# Designing a nanobody against a FabZ family dehydratase

The target is a 3-hydroxyacyl-ACP dehydratase FabZ family protein from Crossiella equi.

Target sequence: MRGRVRLVSATEKDGGGGTAVATMRVAEDEPVFAGHYPNFPIFPGVCLIDAADQSARAVSAERNQVLRAVEKARFLGAVLPGDDLEITLDWTRQDNTWRYSAAVRSPRGEAAKIQLRYTEEPGQ

Starting nanobody, numbered sequentially along its chain: QVQLQESGGGLVQAGGSLRLSCAASGNISNIRAMGWYRQAPGKEREFVASIQSNGFIKYADSVKGRFTISRDNAKNTVYLQMNSLKPEDTAVYYCAVNLYRRGSPTSTYRYWGQGTQVTVSS

Predicted structure:
Amino acid sequence: MRGRVRLVSATEKDGGGGTAVATMRVAEDEPVFAGHYPNFPIFPGVCLIDAADQSARAVSAERNQVLRAVEKARFLGAVLPGDDLEITLDWTRQDNTWRYSAAVRSPRGEAAKIQLRYTEEPGQ
Amino acid sequence: QVQLQESGGGLVQAGGSLRLSCAASGNISNIRAMGWYRQAPGKEREFVASIQSNGFIKYADSVKGRFTISRDNAKNTVYLQMNSLKPEDTAVYYCAVNLYRRGSPTSTYRYWGQGTQVTVSS
């Protein structure tokens, strides 16, 4: 996936959680469309998971966090070339564990709900 | 290589203020975040505050409202203004810088300063 997520806003909460909004443009020339699918291009679900991961990392640059699980991935609508995506994040922290809920919206509405769990690796 | 130079630590009475500075130099073109951690004797190093290159600021709950992080992008210097200091804030304060890891768009290297002692007397 060539597309990059851009952080629009973020608000921290007590306890290490927070909320954020990020955006991503699905470029019409994304390489994945050549193979998925030549006459009916659809942005793959794995790319939406990657977009959620990018969004979580855009609000966690102060730590090295490791994705441990995709706890939920529901794909509710197609994402097409040229779509502008809005990704709404809500995350919580418990000890060394962060859980992010990402709601991905396309111009047609909700496209995906994704939940990711991370732990932090020590620095160095 | 990245070099971090911390300054501003010292001894202060409870209720007082200190301002820490950390200047980053060397191969620093890809900084993702700059911040502060602290370690009291017998305790693990803990997060204090960070400022990301995209402007997102975070604080540990124990310092919210008392500490303010800021950054001078031109000097690649991060500051920590510490007000209303308490004896519990006594620790070695470490500057940290996270840079993008080469060949990995989702992970970073973290570099640490040598630390500066902050002692808050009652």

Every structure and binding outcome here is a computer prediction, and none comes from an assay.

## 1. F to I at position 56

The binder's F56, in CDR2, rests against target A10, V59 and W91. Is isoleucine here predicted to outperform the running best, which for now is the starting nanobody?

No, it underperforms badly, and no reliable pose emerges. A branched aliphatic side chain probably cannot replace the flat ring on this hydrophobic patch.

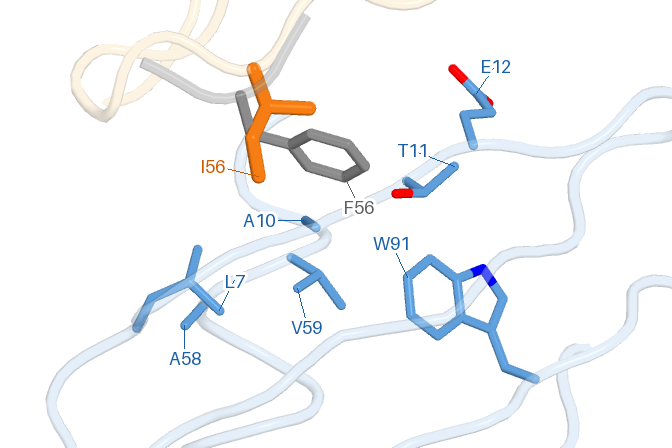
F to I at position 56 near target A10, V59 and W91, with the old side chain gray, the new one orange and target residues blue. Throughout, dashed lines are the polar contacts of just the one model drawn; the discussion ignores those that don't recur across predictions.

## 2. F to W at position 56

Tryptophan offers a larger ring system to the same target residues, A10, V59 and W91. Should we expect binding to stay intact or change?

It is predicted to change, much for the worse, and the binder cannot be placed with confidence. The site seems to select for size and shape as well as aromatic character.

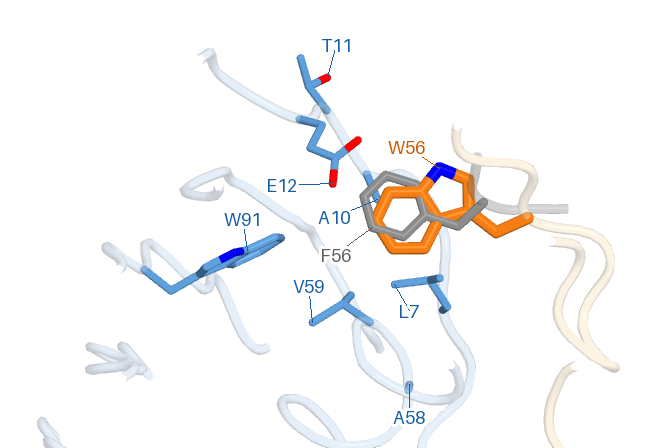
F to W at position 56 near target A10, V59 and W91.

## 3. Q to F at position 52

The binder's Q52, in CDR2, hydrogen bonds to the backbone of target A58, S60 and A61 and lies against V59 and A61. Does phenylalanine weaken the predicted interaction?

Yes, greatly, leaving no dependable pose. Exposed backbone at the end of a helix needs polar partners, and losing the glutamine amide likely leaves it unsatisfied.

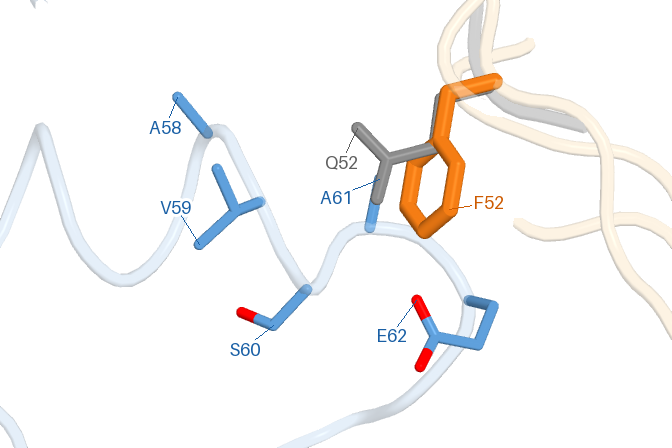
Q to F at position 52 beside target A58 through E62.

## 4. A to T at position 33

The binder's A33, in CDR1, sits against target A61 and E62. Would threonine tighten or loosen the modelled grip?

It loosens it sharply, and no convincing pose is found. The branched side chain may be hard to accommodate in this version of the binder.

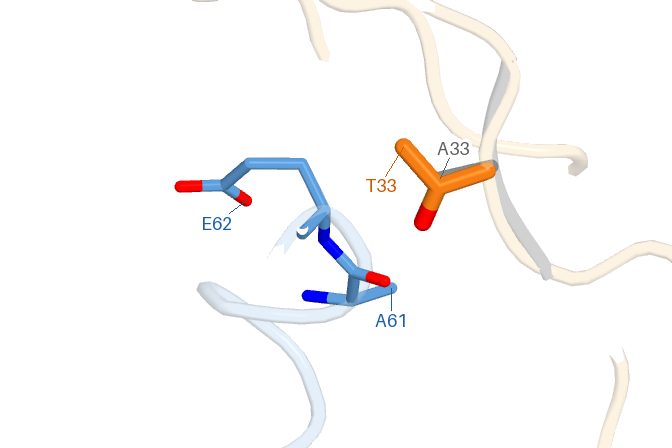
A to T at position 33 beside target A61 and E62.

## 5. I to L at position 57

The binder's I57, in CDR2, only grazes target E12. Is leucine predicted to be better, worse or a tie?

Better, and this design becomes the running best. L57 has no consistent target contact, but the pose shifts. Binder E44 gains a salt bridge with target R93 and binder F47 meets target E12, although binder E46 nears the like-charged target D14. Binder A33 and S50 leave target E62, and binder Q52 loses its bond to target S60. The benefit is probably indirect, through how the binder sits.

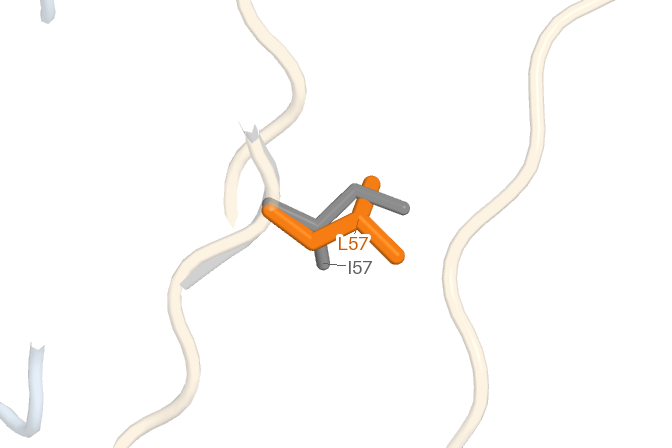
I to L at position 57, with the old binder laid onto the new pose and no target residue close enough to draw.

## 6. R to K at position 32 and L to T at position 57

The binder's R32, in CDR1, leans on target A61, while L57 has no regular partner. Is it fair to say this pair outperforms the running best in predicted binding?

No, it underperforms. K32 still meets target A61, and T57 brushes target E12. Binder A33 and S50 return to target E62, while the new contacts of binder E44 and F47 vanish. Undoing the previous shift may explain the loss, but neither edit can be singled out.

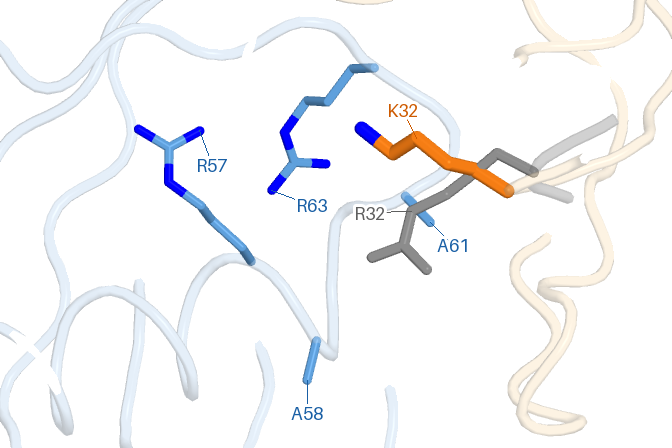
R to K at position 32 near target R57, A58, A61 and R63.

## 7. R to K at position 32 and N to L at position 98

Binder R32 touches target A61. Binder N98, in CDR3, lies against target E62 and hydrogen bonds to its backbone. Should we expect these edits to preserve binding or alter it?

They alter it, with a far worse prediction and no trustworthy pose. Leucine cannot make the asparagine's hydrogen bond, a plausible cause, though K32 may contribute.

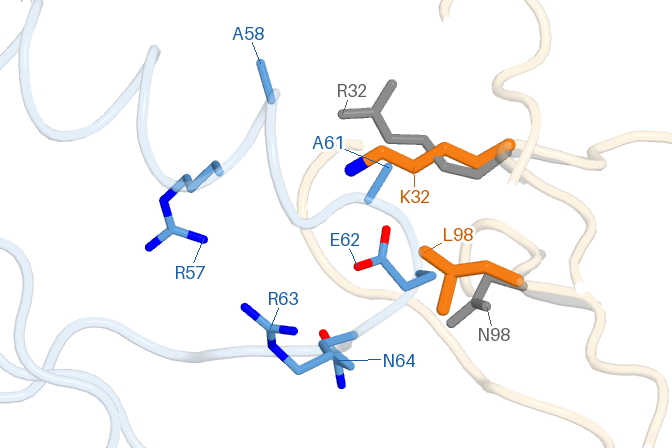
N to L at position 98 and R to K at position 32 near target R57, A61 and E62.

## 8. Y to L at position 109

The binder's Y109, in CDR3, rests on Q124, the last target residue. Does leucine weaken the modelled interaction?

No, it is essentially unaffected, and the running best keeps Y109. L109 hardly reaches target Q124, and binder Y37 loses its hydrogen bond to the backbone of target E62. Neither contact appears to matter much.

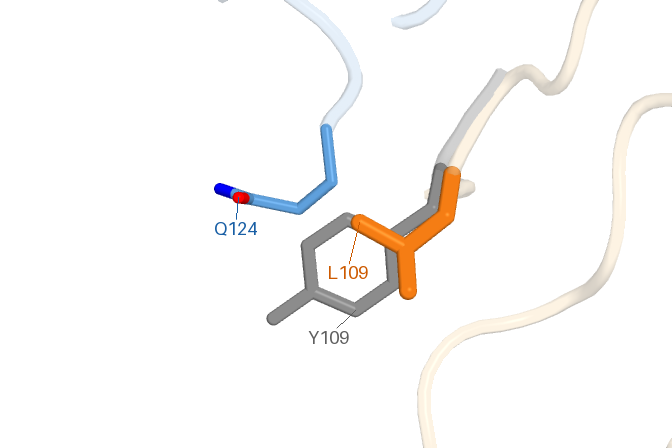
Y to L at position 109 beside target Q124.

## 9. T to Y at position 108

The binder's T108, in CDR3, hydrogen bonds through its backbone to target N64. Would tyrosine tighten or loosen the predicted hold?

It loosens it. Y108 keeps the bond and adds packing against target N64, while binder N98 gains a bond to the backbone of target A61. These added contacts do not explain the decline.

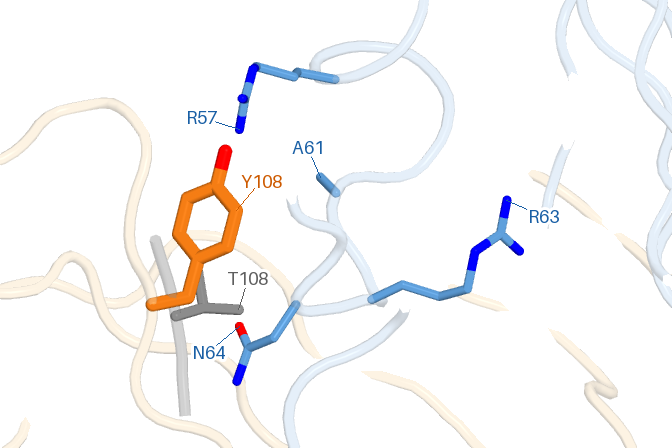
T to Y at position 108 near target R57, A61, R63 and N64.

## 10. F to M at position 56

In the current pose, binder F56 lies along a target strand at L7, S9 and A10. Does methionine come out better, worse or tied in the prediction?

Far worse, with no settled pose. A flexible hydrophobic chain apparently cannot stand in for the rigid phenyl ring.

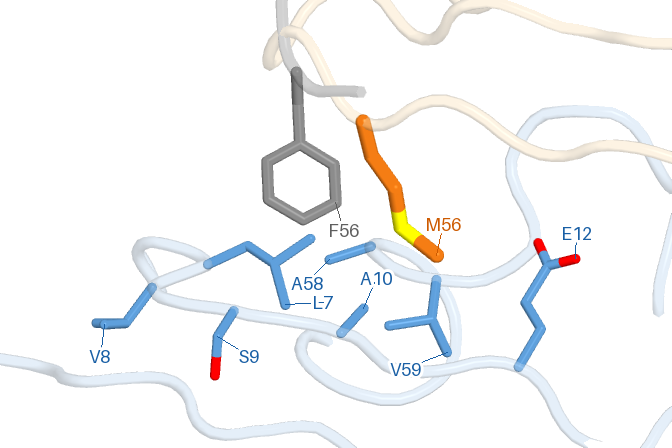
F to M at position 56 near target L7, V8, S9 and A10.

## 11. R to K at position 110

The binder's R110, in CDR3, hydrogen bonds to the backbone of target E62 and forms a salt bridge with target E120. Is lysine predicted to outperform the running best?

Yes, and this design takes its place, carrying L57 and K110. Lysine keeps the bond to target E62 but drops the salt bridge, and binder Y37 loses its own bond to E62. The smaller charged tip may suit that backbone better, though the contacts alone do not account for the gain.

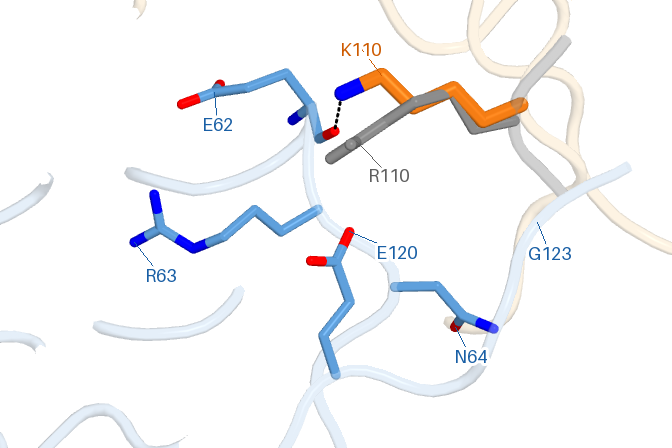
R to K at position 110 near target E62, N64 and E120.

## 12. A to T at position 33 and T to S at position 108

Binder A33 now touches target A61, and the backbone of binder T108 bonds to target N64. Should we expect binding to hold steady or change?

It is predicted to change for the worse. Both contacts survive, S108 adds a side-chain hydrogen bond to target N64, and binder S50 gains one to target E62. Nothing in these contacts explains the loss or assigns it to one edit.

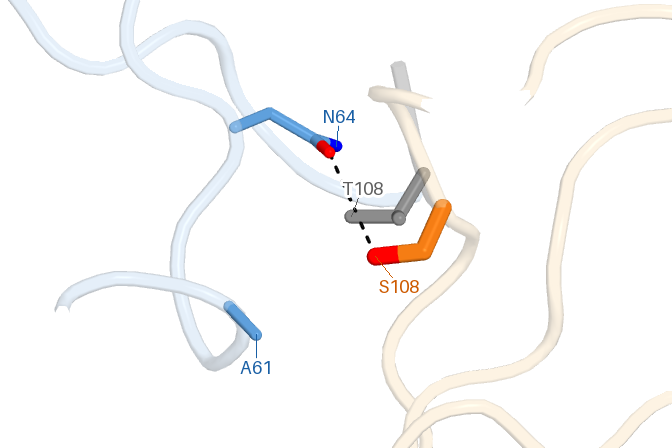
T to S at position 108 near target A61 and N64.

## 13. A to T at position 33

This design keeps T108 and changes only binder A33, which sits against target A61. Does threonine weaken the predicted interaction?

Yes, it does. T33 still touches target A61, and no other contact changes, so the reason is unclear. This edit could account for the previous decline without any harm from S108.

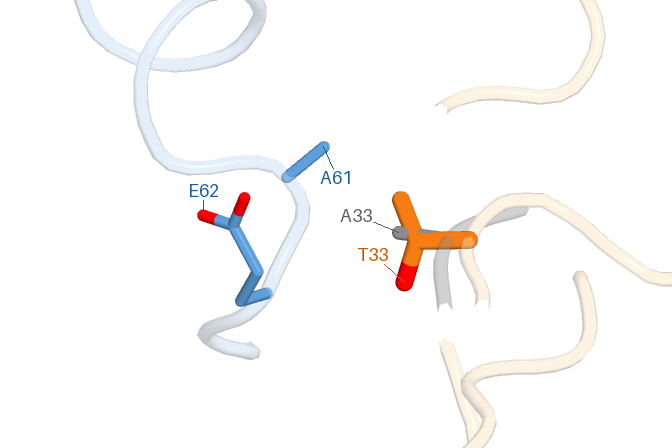
A to T at position 33 next to target A61 and E62.

## 14. I to F at position 31 and A to T at position 33

Binder I31, in CDR1, has no lasting target contact, while A33 meets target A61. Would the two edits tighten or loosen the computed grip?

They tighten it, and both join L57 and K110 in the running best. F31 also stays clear of the target, and T33 remains on target A61. Binder S50 and T108 gain hydrogen bonds to target E62 and N64 respectively, while binder Q52 stops packing against target A61. Since T33 alone does worse, F31 makes the difference here, perhaps by reshaping CDR1. Whether F31 helps without T33 is untested.

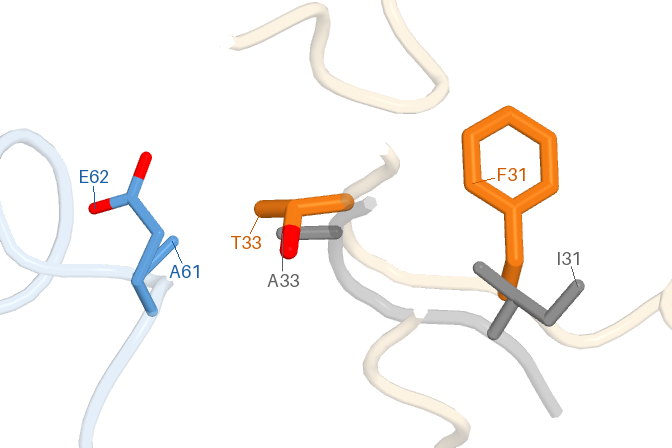
A to T at position 33 and I to F at position 31, with target A61 and E62.

## 15. F to W at position 56

Binder F56 now covers target L7, V8, S9 and A10. In this setting, is tryptophan predicted to be better, worse or a tie?

Much worse, again without a reliable pose. The preference for phenylalanine survives the shift in contacts, which suggests a close shape match.

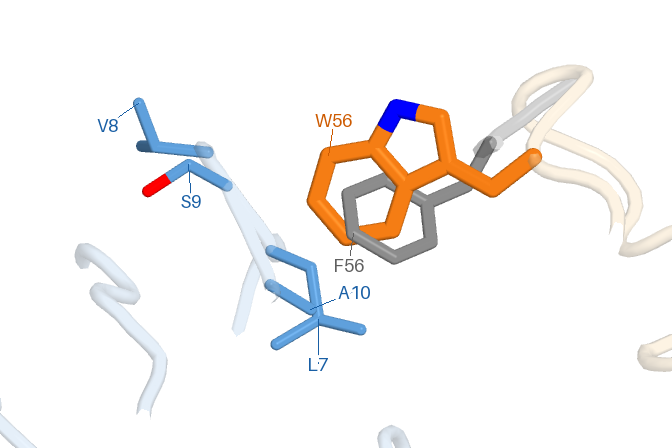
F to W at position 56 beside target L7, V8, S9 and A10.

## 16. N to K at position 98

Binder N98 still nestles against target E62 and bonds to its backbone. Can we say that lysine outperforms the running best in predicted binding?

No, it falls far short, and its placement is uncertain. A positive charge might seem to suit a glutamate, but the hydrogen bond here goes to backbone, and lysine is probably too long for that geometry.

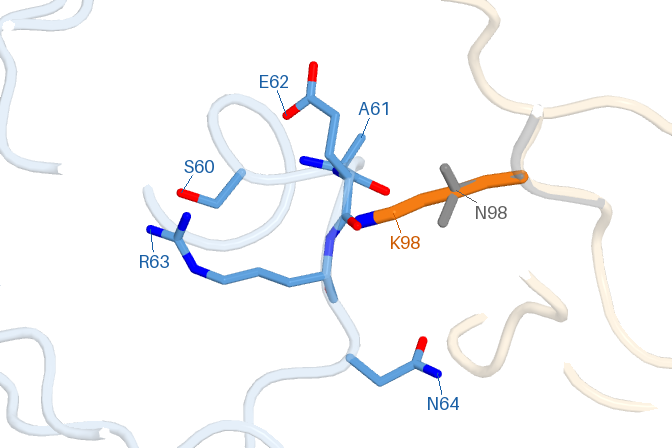
N to K at position 98 near target A61, E62 and R63.

## 17. T to N at position 33 and S to A at position 50

Binder T33 touches target A61, and binder S50, in CDR2, hydrogen bonds to target E62. Should we expect these edits to leave binding intact?

No, the prediction worsens greatly and yields no credible pose. Alanine removes the hydroxyl that bonds to target E62, and asparagine may fit poorly against target A61. Either or both could be responsible.

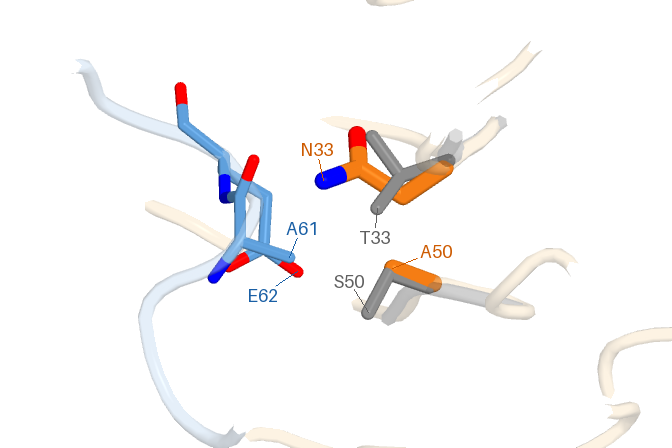
T to N at position 33 and S to A at position 50 beside target A61 and E62.

## 18. N to H at position 98

Histidine, like asparagine, can donate a hydrogen bond such as the one binder N98 makes to the backbone of target E62. Does it weaken the modelled interaction?

Yes, severely. H98 keeps both the bond and the packing, but binder K110 loses its bond to the same backbone. The bulkier ring may crowd it out, consistent with a site that favors a compact amide.

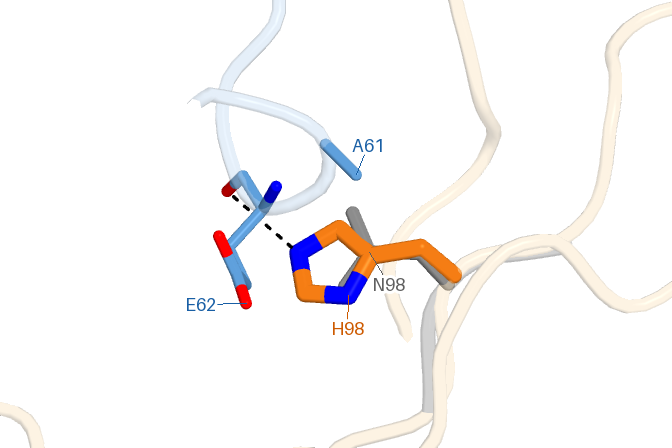
N to H at position 98 beside target A61 and E62.

## The overall best design

Design 14 is the overall best, with I to F at position 31, A to T at position 33, I to L at position 57 and R to K at position 110. Its predicted binding is far better than the start's, and its modelled interface is moderately confident.

Final sequence: QVQLQESGGGLVQAGGSLRLSCAASGNISNFRTMGWYRQAPGKEREFVASIQSNGFLKYADSVKGRFTISRDNAKNTVYLQMNSLKPEDTAVYYCAVNLYRRGSPTSTYKYWGQGTQVTVSS

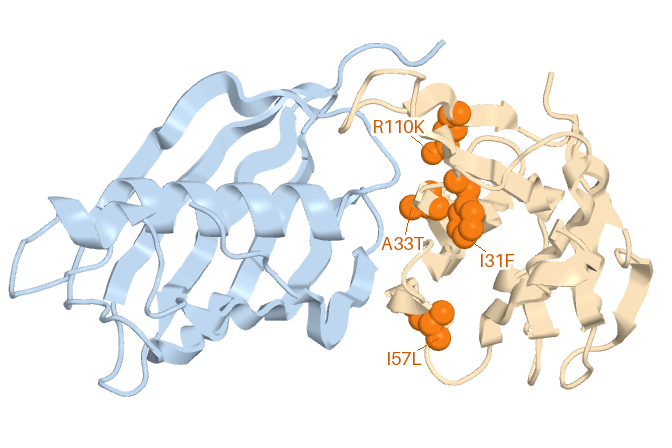
The final complex, with the target pale blue, the binder pale orange and side chains that differ from the start as orange spheres.

## What this target wants from a binder

The predictions favor well-fitted polar side chains around the target's helix end and loop, from R57 to N64. Binder Q52 offers an amide to the backbone of target A58. Binder N98 and K110 bond to the backbone of target E62, while binder S50 and K58 engage its side chain. Binder T108 is preferred over tyrosine beside target N64.

Along the target strand from L7 to E12, the predictions favor phenylalanine at binder position 56. Binder Y59 and D61 make backbone bonds with target E12, though neither is varied here. Binder L57, and F31 paired with T33, seem to help indirectly, while position 109 tolerates leucine.

The predictions argue against replacing binder F56 with isoleucine, methionine or tryptophan, putting phenylalanine at position 52, giving position 98 a larger side chain, or introducing T33 without F31. Extra contacts do not reliably improve predicted binding, and fit appears to matter more.